# Sequence changes in an antibody Fv against the phenylalanine–tRNA ligase beta subunit

The target is the phenylalanine–tRNA ligase beta subunit, or possibly one domain of it, from a bioreactor metagenome.

Target sequence: MPKYPSTSRDIALLVKDDVIVKQIEDIIKANGEDLLESYKLFDVYKGSQIADGYKSIAYSIIYRSKDKTLTDEDVNKVHQNIIRELEEKLDAKLRSN

Starting Fv, numbered sequentially along each chain: VH: EVQLVESGGGLVKPGGSLRLSCAASGFTFSIFEMNWVRQAPGKGLEWVSYISQDGSSTYYADTVKGRFTISRDNAKNSLYLQMNSLRAEDTAVYYCARGRSGKIVWGQGTTVTVSS VL: DIVMTQSPDSLAVSLGERATINCKSSQSLYQSDFNLNFLTWFQQKPGQPPKLLIYWASNRGSGVPDRFSGSGSGTDFTLTISSLQAEDVAVYYCQNTYNDGLTFGQGTKLEIK

Predicted structure:
């Protein structure tokens, strides 16, 4: 059993139709540093509230440290960098409400 | 811990109204679409109503259309079902359910009984 | 609305044996935009809410034992329990998740023979 608890963040991204999941996952993996435990696609959506040519893709990202219980501040630094890289490299937009 | 807790059920006479609530916690409520599903005693599951993540799209089963209204308040992490003109056949356990894919979660349900 | 029809309505299977439940939709649940079939399976035990088993026709939900598997595409789908355990006695439902009217099949009651 892991010594310290994990923490999760769910994100929903608006991306162009030609963006594939490998592109998203490669960025998550490359920017998760030593805190990234796992990620999983859990939802896809293309309905009336999404503009033509776009789709919504949702991921669950799990973080854990081998050395301590993570604070929100610890996770947010890595998490926001992942979001920034998705925005810059894929022109992704975080769906916030 | 992810939780969905329904409330507002009870006994009501035909033609009456009830408002169900579903309080969500432990997750980002606003990125999930939500549904109400009901189950009459000894019967199967019946989908009742759907609402999109921002509340802009709603859909209803034909059996409740015009009588029930689904809504959500993302600032309060809450889902609602306004039930008007209740009928005996609306008697059921009402569940709220999160999502449609890999992170579907159900509440424990709240019981609505419509009887004279 | 998409009509979901399960078969059989009930079945009895010996412990350790294979159980197979079928679900047929009145229209295709395949969406080419995602190359996915939008069909979900649930397990419901008496007095409990339903529990997710399979989503997108073949993906197991979190914590679901690998004896549960889903297959099929288009309009014809199958839930398989490869080696029935006593705790698998339940009613099983398929659900359309293709459109915003998320209709269910009528349910299949699974019992130990």
């Amino acid at each position: 059993m892991p010594k310290y608890p994990s923490t999760s963040r769910d994100i929903a991204l608006l991306v162009k139709d030609d963006v594939i999941v490998k592109q998203i996952e490669d960025i998550i993996k490359a920017n998760g540093e030593d805190l990234l435990e796992s990620y999983k696609l859990f939802d896809v959506y293309k309905g009336s509230q999404i503009a033509d040519g776009y789709k919504s893709i949702a991921y669950s990202i799990i973080y854990r440290s081998k050395d301590k219980t993570l604070t929100d501040e610890d996770v947010n630094k890595v998490h926001q960098n992942i979001i920034r890289e998705l925005e810059e490299k894929l022109d992704a937009k975080l769906r916030s409400n | 811990e992810v939780q969905l807790v329904e409330s507002g059920g009870g006994l009501v006479k035909p033609g009456g109204s009830l408002r169900l609530s579903c309080a969500a916690s432990g997750f980002t409520f606003s990125i999930f679409e939500m549904n109400w599903v009901r189950q009459a005693p000894g019967k199967g599951l019946e989908w009742v109503s759907y609402i999109s993540q921002d509340g802009s799209s709603t859909y209803y089963a034909d059996t409740v259309k015009g009588r029930f209204t689904i809504s959500r308040d993302n600032a309060k992490n809450s889902l609602y079902l306004q039930m008007n003109s209740l009928r005996a056949e609306d008697t059921a356990v009402y569940y709220c359910a999160r999502g449609r894919s890999g992170k579907i979660v159900w509440g424990q349900g709240t019981t609505v009984t419509v009887s004279s | 609305d998409i009509v979901m029809t399960q078969s059989p309505d009930s079945l009895a299977v010996s412990l350790g044996e294979r159980a197979t439940i079928n679900c047929k939709s009145s229209q295709s649940l395949y969406q080419s935009d995602f190359n996915l079939n939008f069909l979900t399976w649930f397990q419901q035990k008496p007095g409990q809410p339903p529990k997710l088993l399979i989503y997108w026709a073949s993906n197991r939900g979190s914590g679901v034992p690998d004896r549960f598997s889903g297959s099929g595409s288009g309009t014809d789908f199958t839930l398989t329990i490869s080696s029935l355990q006593a705790e698998d006695v339940a009613v099983y439902y398929c659900q359309n998740t293709y459109n915003d009217g998320l209709t269910f099949g009528q349910g299949t009651k699974l019992e130990i023979k």

All structures and all effects of sequence changes are inferred from computational predictions of the interface, not measured.

## 1. Heavy-chain S101Y + light-chain L36P

Heavy-chain S101Y + light-chain L36P is predicted to impair binding severely relative to the starting design, the initial reference. Heavy-chain Ser101 originally hydrogen-bonds to target Asp43, while light-chain Leu36 only grazes target Val44. The variant cannot be placed reliably on the target, and neither change can be blamed individually.

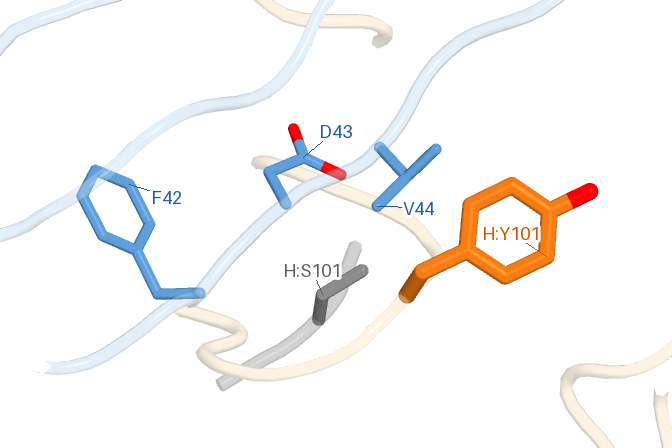
Heavy-chain S101Y near target Phe42, Asp43 and Val44, with the old side chain gray, the new one orange and target residues blue. Only one of the repeated predictions is pictured each time, with dashes for its possible hydrogen bonds; the text counts only contacts that most of the models share.

## 2. Light-chain L102H

Light-chain L102H is predicted to improve binding, and this variant becomes the reference. Neither leucine nor histidine at this CDR-L3 position makes a persistent target contact. Elsewhere, heavy-chain Ile31 gains contact with target Ala12, but the contacts offer no direct explanation for the benefit.

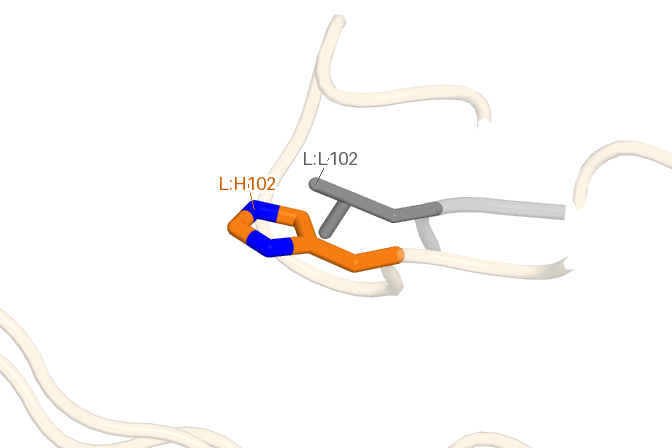
Light-chain L102H, with no target residue close enough to be drawn.

## 3. Heavy-chain Q53F

In CDR-H2, heavy-chain Q53F is predicted to improve binding and is carried forward. Glutamine's hydrogen bond to target Gln49 gives way to packing against target Arg95, plausibly because an aromatic face suits arginine's flat, cationic group. Heavy-chain Ile31 adds a backbone hydrogen bond to that arginine, and heavy-chain Tyr50 takes over bonding to target Gln49.

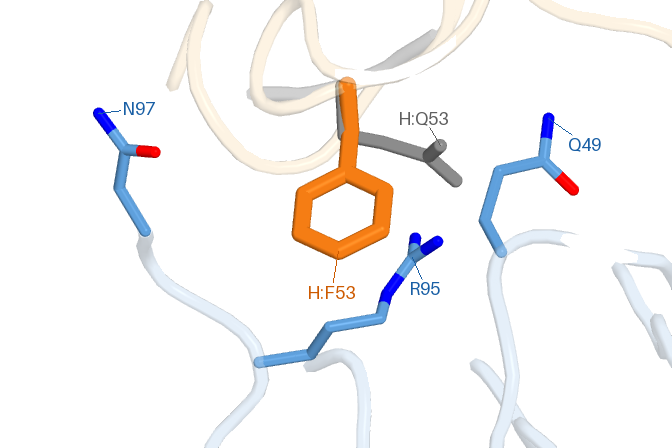
Heavy-chain Q53F with target Gln49, Arg95 and Asn97.

## 4. Heavy-chain F32R

Heavy-chain F32R is predicted to impair binding greatly. Both residues at this CDR-H1 position touch target Phe42, and arginine adds a salt bridge to target Asp10. However, heavy-chain Lys103 stops packing against that aspartate and hydrogen-bonds to target Ser60. The new charge may compete with the lysine while sacrificing an aromatic pairing.

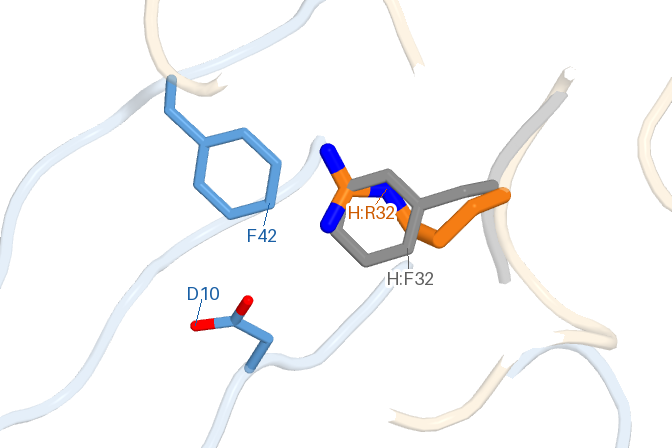
Heavy-chain F32R beside target Asp10 and Phe42.

## 5. Heavy-chain K103L

A large impairment of binding is predicted for heavy-chain K103L in CDR-H3. Lysine lies against target Phe42 and forms a salt bridge with target Asp10. Leucine contacts target Lys40 and Phe42 and takes over the backbone hydrogen bond to the latter from heavy-chain Gly102. The lost charge pair and rearranged loop probably outweigh new bonds elsewhere.

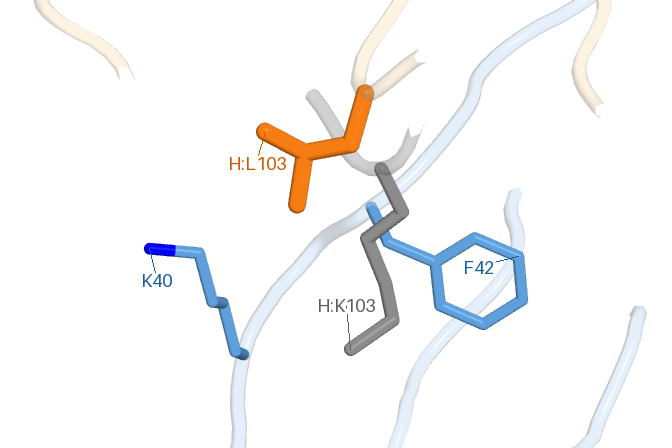
Heavy-chain K103L with target Lys40 and Phe42, the old binder superimposed on the new pose.

## 6. Heavy-chain R100D

The charge reversal heavy-chain R100D is predicted to impair binding strongly. Arginine in CDR-H3 rests against target Asp43 and Tyr45. Aspartate instead meets target Phe42 and Asp43, bringing negative charges together where they likely repel. Light-chain Asp100 also loses its hydrogen bond to target Tyr45.

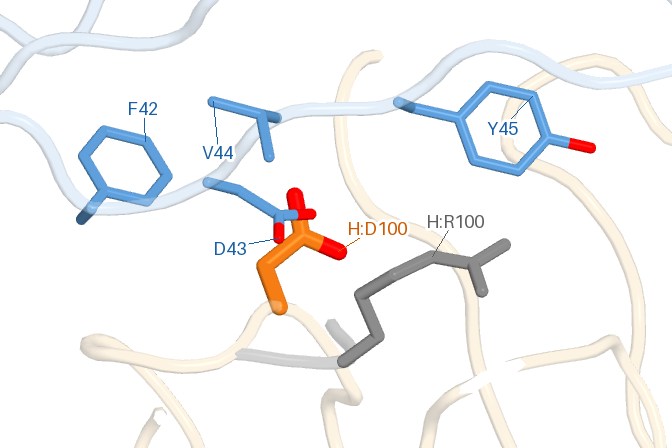
Heavy-chain R100D alongside target Phe42, Asp43, Val44 and Tyr45.

## 7. Light-chain N99D

Light-chain N99D is predicted to leave binding essentially unchanged, so the reference stands. Neither residue at this CDR-L3 position consistently reaches the target, which may explain why the added charge is tolerated.

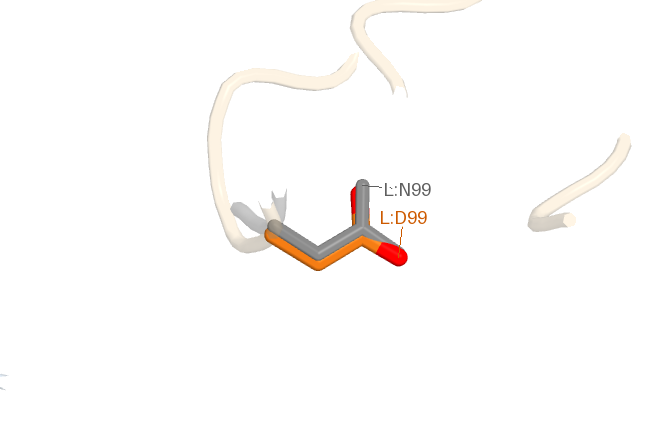
Light-chain N99D, with no target residue near enough to show.

## 8. Heavy-chain F32R + S52N

Together, heavy-chain F32R + S52N are predicted to impair binding severely. Heavy-chain Arg32 again pairs with target Asp10 as heavy-chain Lys103 loses its packing there. In CDR-H2, heavy-chain Ser52 sits against target Gln49, which asparagine only brushes. F32R alone produces a large predicted loss, so the contribution of S52N is unclear.

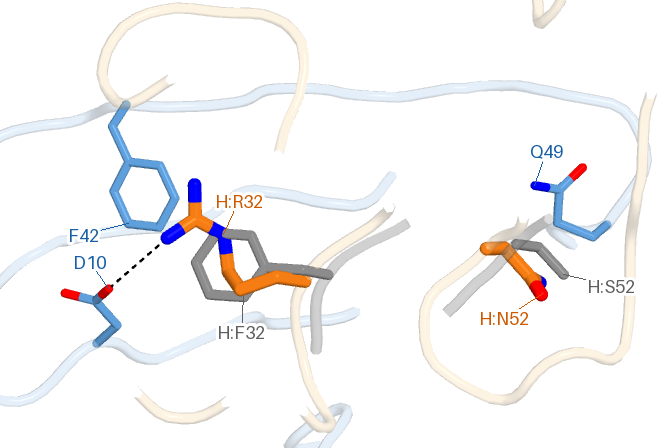
Heavy-chain F32R + S52N with target Asp10, Phe42 and Gln49.

## 9. Heavy-chain D54Y

Heavy-chain D54Y is predicted to impair binding. The CDR-H2 aspartate has no lasting target contact, whereas tyrosine meets target Arg95 and makes a backbone hydrogen bond with target Gln49. Its neighbours gain contacts too, but hydrogen bonds from heavy-chain Tyr50 to target Gln49 and from light-chain Asp100 to target Tyr45 disappear, as does heavy-chain Arg100 packing against that tyrosine. The displaced interactions appear to matter more.

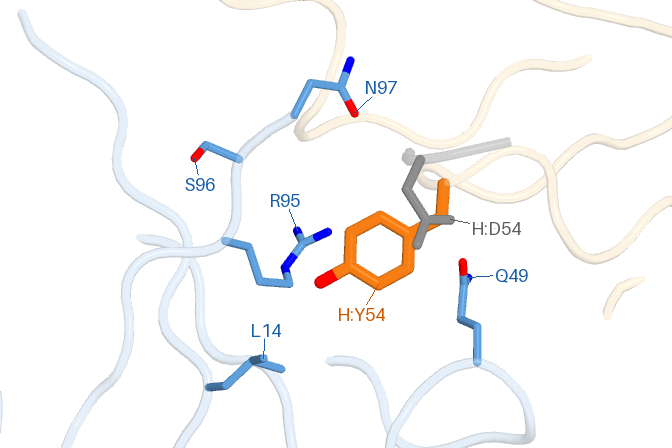
Heavy-chain D54Y among target Leu14, Gln49, Arg95, Ser96 and Asn97.

## 10. Light-chain D33E + L36V

Impaired binding is predicted for light-chain D33E + L36V in CDR-L1. Light-chain Asp33 forms a salt bridge with target Lys46; the longer glutamate loses it and approaches the like-charged target Asp17. Valine gives up leucine's marginal contact with target Val44. The misplaced charge is a plausible cause, although neither change is tested alone.

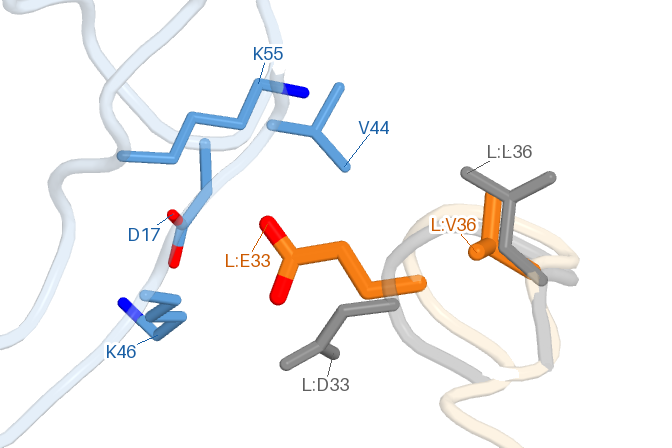
Light-chain D33E + L36V with target Asp17, Val44, Lys46 and Lys55.

## 11. Heavy-chain G102L

With heavy-chain G102L, predicted binding stays about level, and the change is not retained. Glycine's backbone hydrogen bond to target Phe42 is exchanged for leucine packing against target Lys40 and Phe42. Heavy-chain Ser101 releases target Asp43, and heavy-chain Lys103 loses packing with target Asp10. The added nonpolar contact may offset these losses.

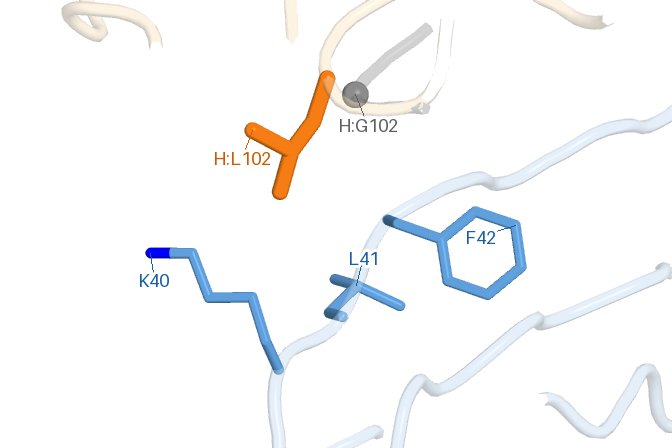
Heavy-chain G102L next to target Lys40, Leu41 and Phe42.

## 12. Heavy-chain R100P

Heavy-chain R100P is predicted to impair binding greatly. Proline still touches target Asp43 but not target Tyr45, and heavy-chain Tyr50 and Ser52 lose their interactions with target Gln49. Since both neutral proline and aspartate fare poorly, arginine's reach and positive charge probably matter beyond simply avoiding repulsion.

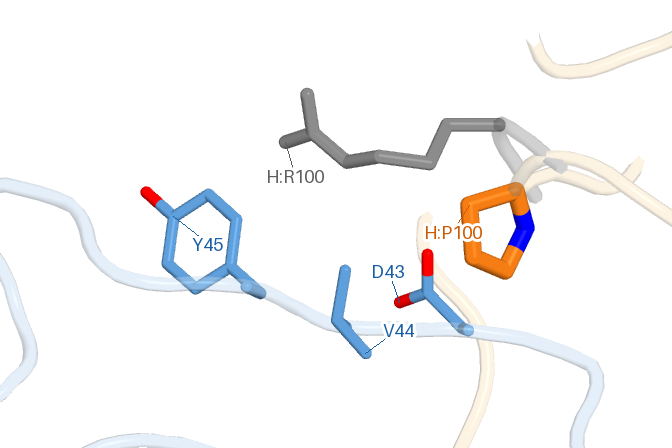
Heavy-chain R100P near target Asp43, Val44 and Tyr45.

## 13. Heavy-chain S30N

No appreciable effect on binding is predicted for heavy-chain S30N, and the reference is kept. Serine in CDR-H1 skims target Arg95 and Ser96, while asparagine settles against the latter. That gain may be balanced by heavy-chain Ser52 losing its packing with target Gln49.

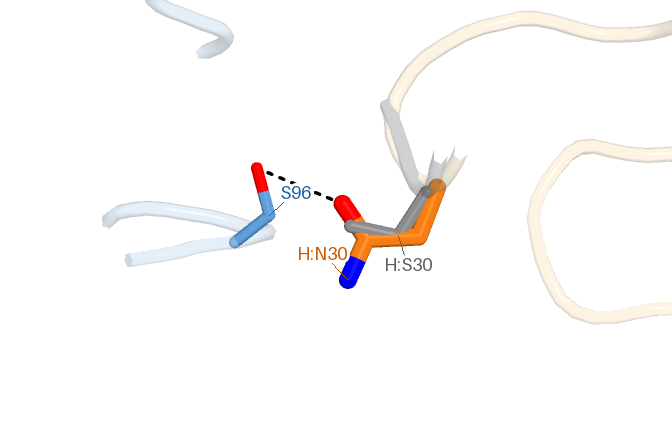
Heavy-chain S30N beside target Ser96.

## 14. Heavy-chain S101M

Heavy-chain S101M is predicted to impair binding sharply. Methionine keeps contact with target Asp43 but lacks serine's hydrogen bond, and heavy-chain Lys103 loses packing with target Asp10. Heavy-chain G102L tolerates the same losses, so side-chain bulk may also matter here, consistent with the tyrosine-containing variant 1.

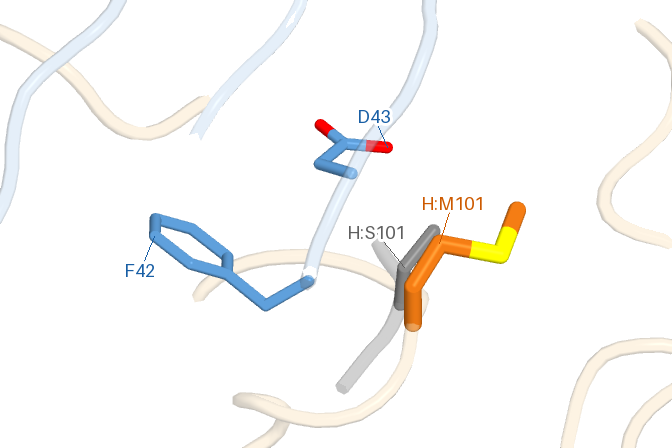
Heavy-chain S101M with target Phe42 and Asp43.

## 15. Heavy-chain F32R + light-chain Q31E

Heavy-chain F32R + light-chain Q31E is predicted to impair binding strongly. Arginine again bridges to target Asp10 while heavy-chain Lys103 bonds to target Ser60. Light-chain position 31 makes no stable target contact before or after, although light-chain Asp33 now approaches the acidic target Asp17. F32R could account for the loss by itself.

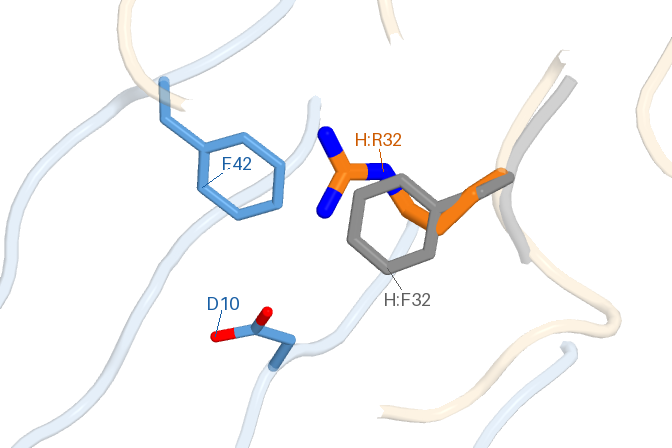
Heavy-chain F32R with target Asp10 and Phe42.

## 16. Heavy-chain Y50L + S57Y

Improved binding is predicted for heavy-chain Y50L + S57Y, which becomes the reference. Heavy-chain Tyr57 lies against target Ser48 and Gln49, a loop that serine scarcely reaches. Heavy-chain Leu50 gives up the hydrogen bond to target Gln49, but heavy-chain Glu33 supplies one and no longer sits near target Asp43. Fuller packing and reduced repulsion may both help; the two changes are not tested separately.

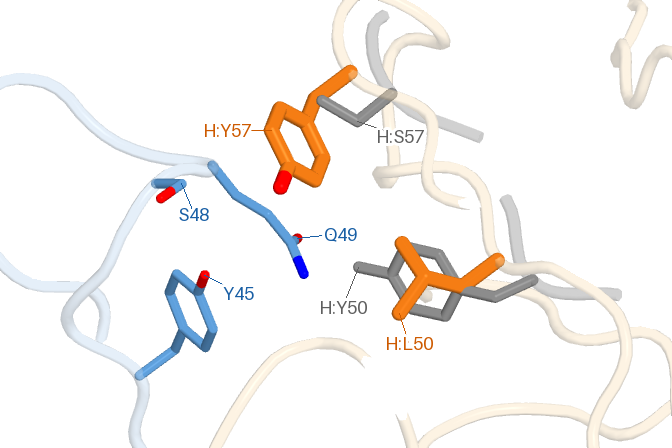
Heavy-chain Y50L + S57Y with target Tyr45, Ser48 and Gln49.

## 17. Heavy-chain F53R + light-chain F34R

Heavy-chain F53R + light-chain F34R is predicted to impair binding severely. In the reference, heavy-chain Phe53 meets target Arg95, and light-chain Phe34 nestles among target Val44, Tyr45, Lys46 and Lys55. Arginine could be repelled at either basic site, but the variant yields no dependable arrangement from which to judge.

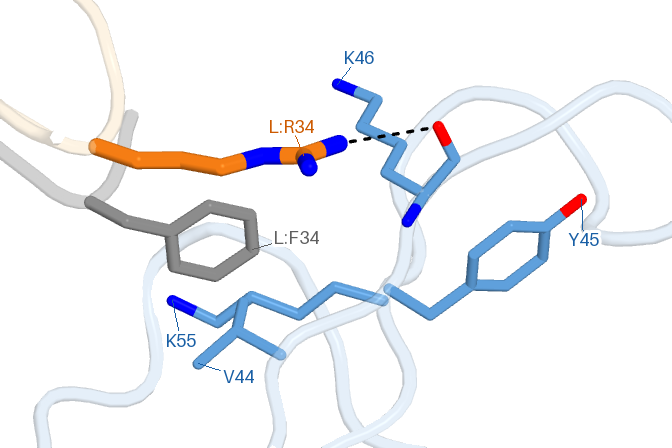
Light-chain F34R with target Val44, Tyr45, Lys46 and Lys55.

## The final design and what the predictions favor

Variant 16 is the best overall. It carries light-chain L102H and heavy-chain Y50L + Q53F + S57Y, which together are predicted to improve binding greatly over the start, with a confidently modelled interface.

Final Fv: VH: EVQLVESGGGLVKPGGSLRLSCAASGFTFSIFEMNWVRQAPGKGLEWVSLISFDGSYTYYADTVKGRFTISRDNAKNSLYLQMNSLRAEDTAVYYCARGRSGKIVWGQGTTVTVSS VL: DIVMTQSPDSLAVSLGERATINCKSSQSLYQSDFNLNFLTWFQQKPGQPPKLLIYWASNRGSGVPDRFSGSGSGTDFTLTISSLQAEDVAVYYCQNTYNDGHTFGQGTKLEIK

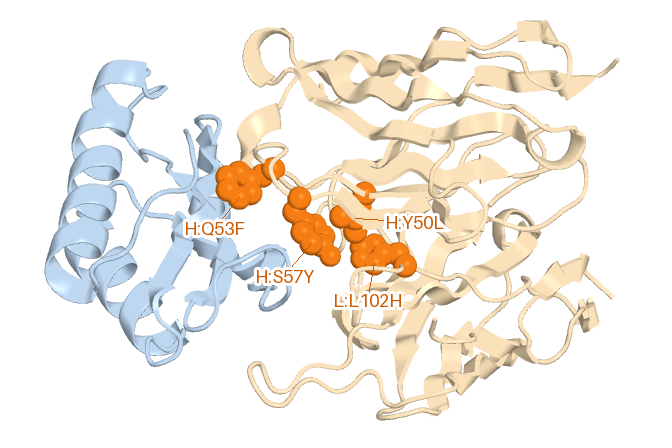
The final complex, with the target pale blue, the binder pale orange and side chains differing from the start as orange spheres.

The predictions favor a heavy-chain CDR-H3 that complements the target's acidic strand residues: long, positive Arg100 and Lys103 for target Asp43 and Asp10, respectively, and a small hydrogen-bond donor at heavy-chain position 101. Aromatic heavy-chain Phe32 and light-chain Phe34, Phe38 and Trp56 cover the target strand from Leu41 to Tyr45, while light-chain Asp33 pairs with target Lys46.

Around this core, the favored design places aromatic heavy-chain Phe53 against target Arg95 and heavy-chain Tyr57 against target Ser48 and Gln49. Heavy-chain Glu33 and light-chain Asp100 hydrogen-bond to target Gln49, the latter also to target Tyr45. Light-chain His102 is favored for reasons that remain unclear.

The predictions disfavor removing either of those CDR-H3 positive charges, enlarging heavy-chain Ser101, replacing interface phenylalanines with arginine, and bringing acidic side chains near target Asp43 or, less certainly, Asp17. An added contact is best judged against the interactions it displaces.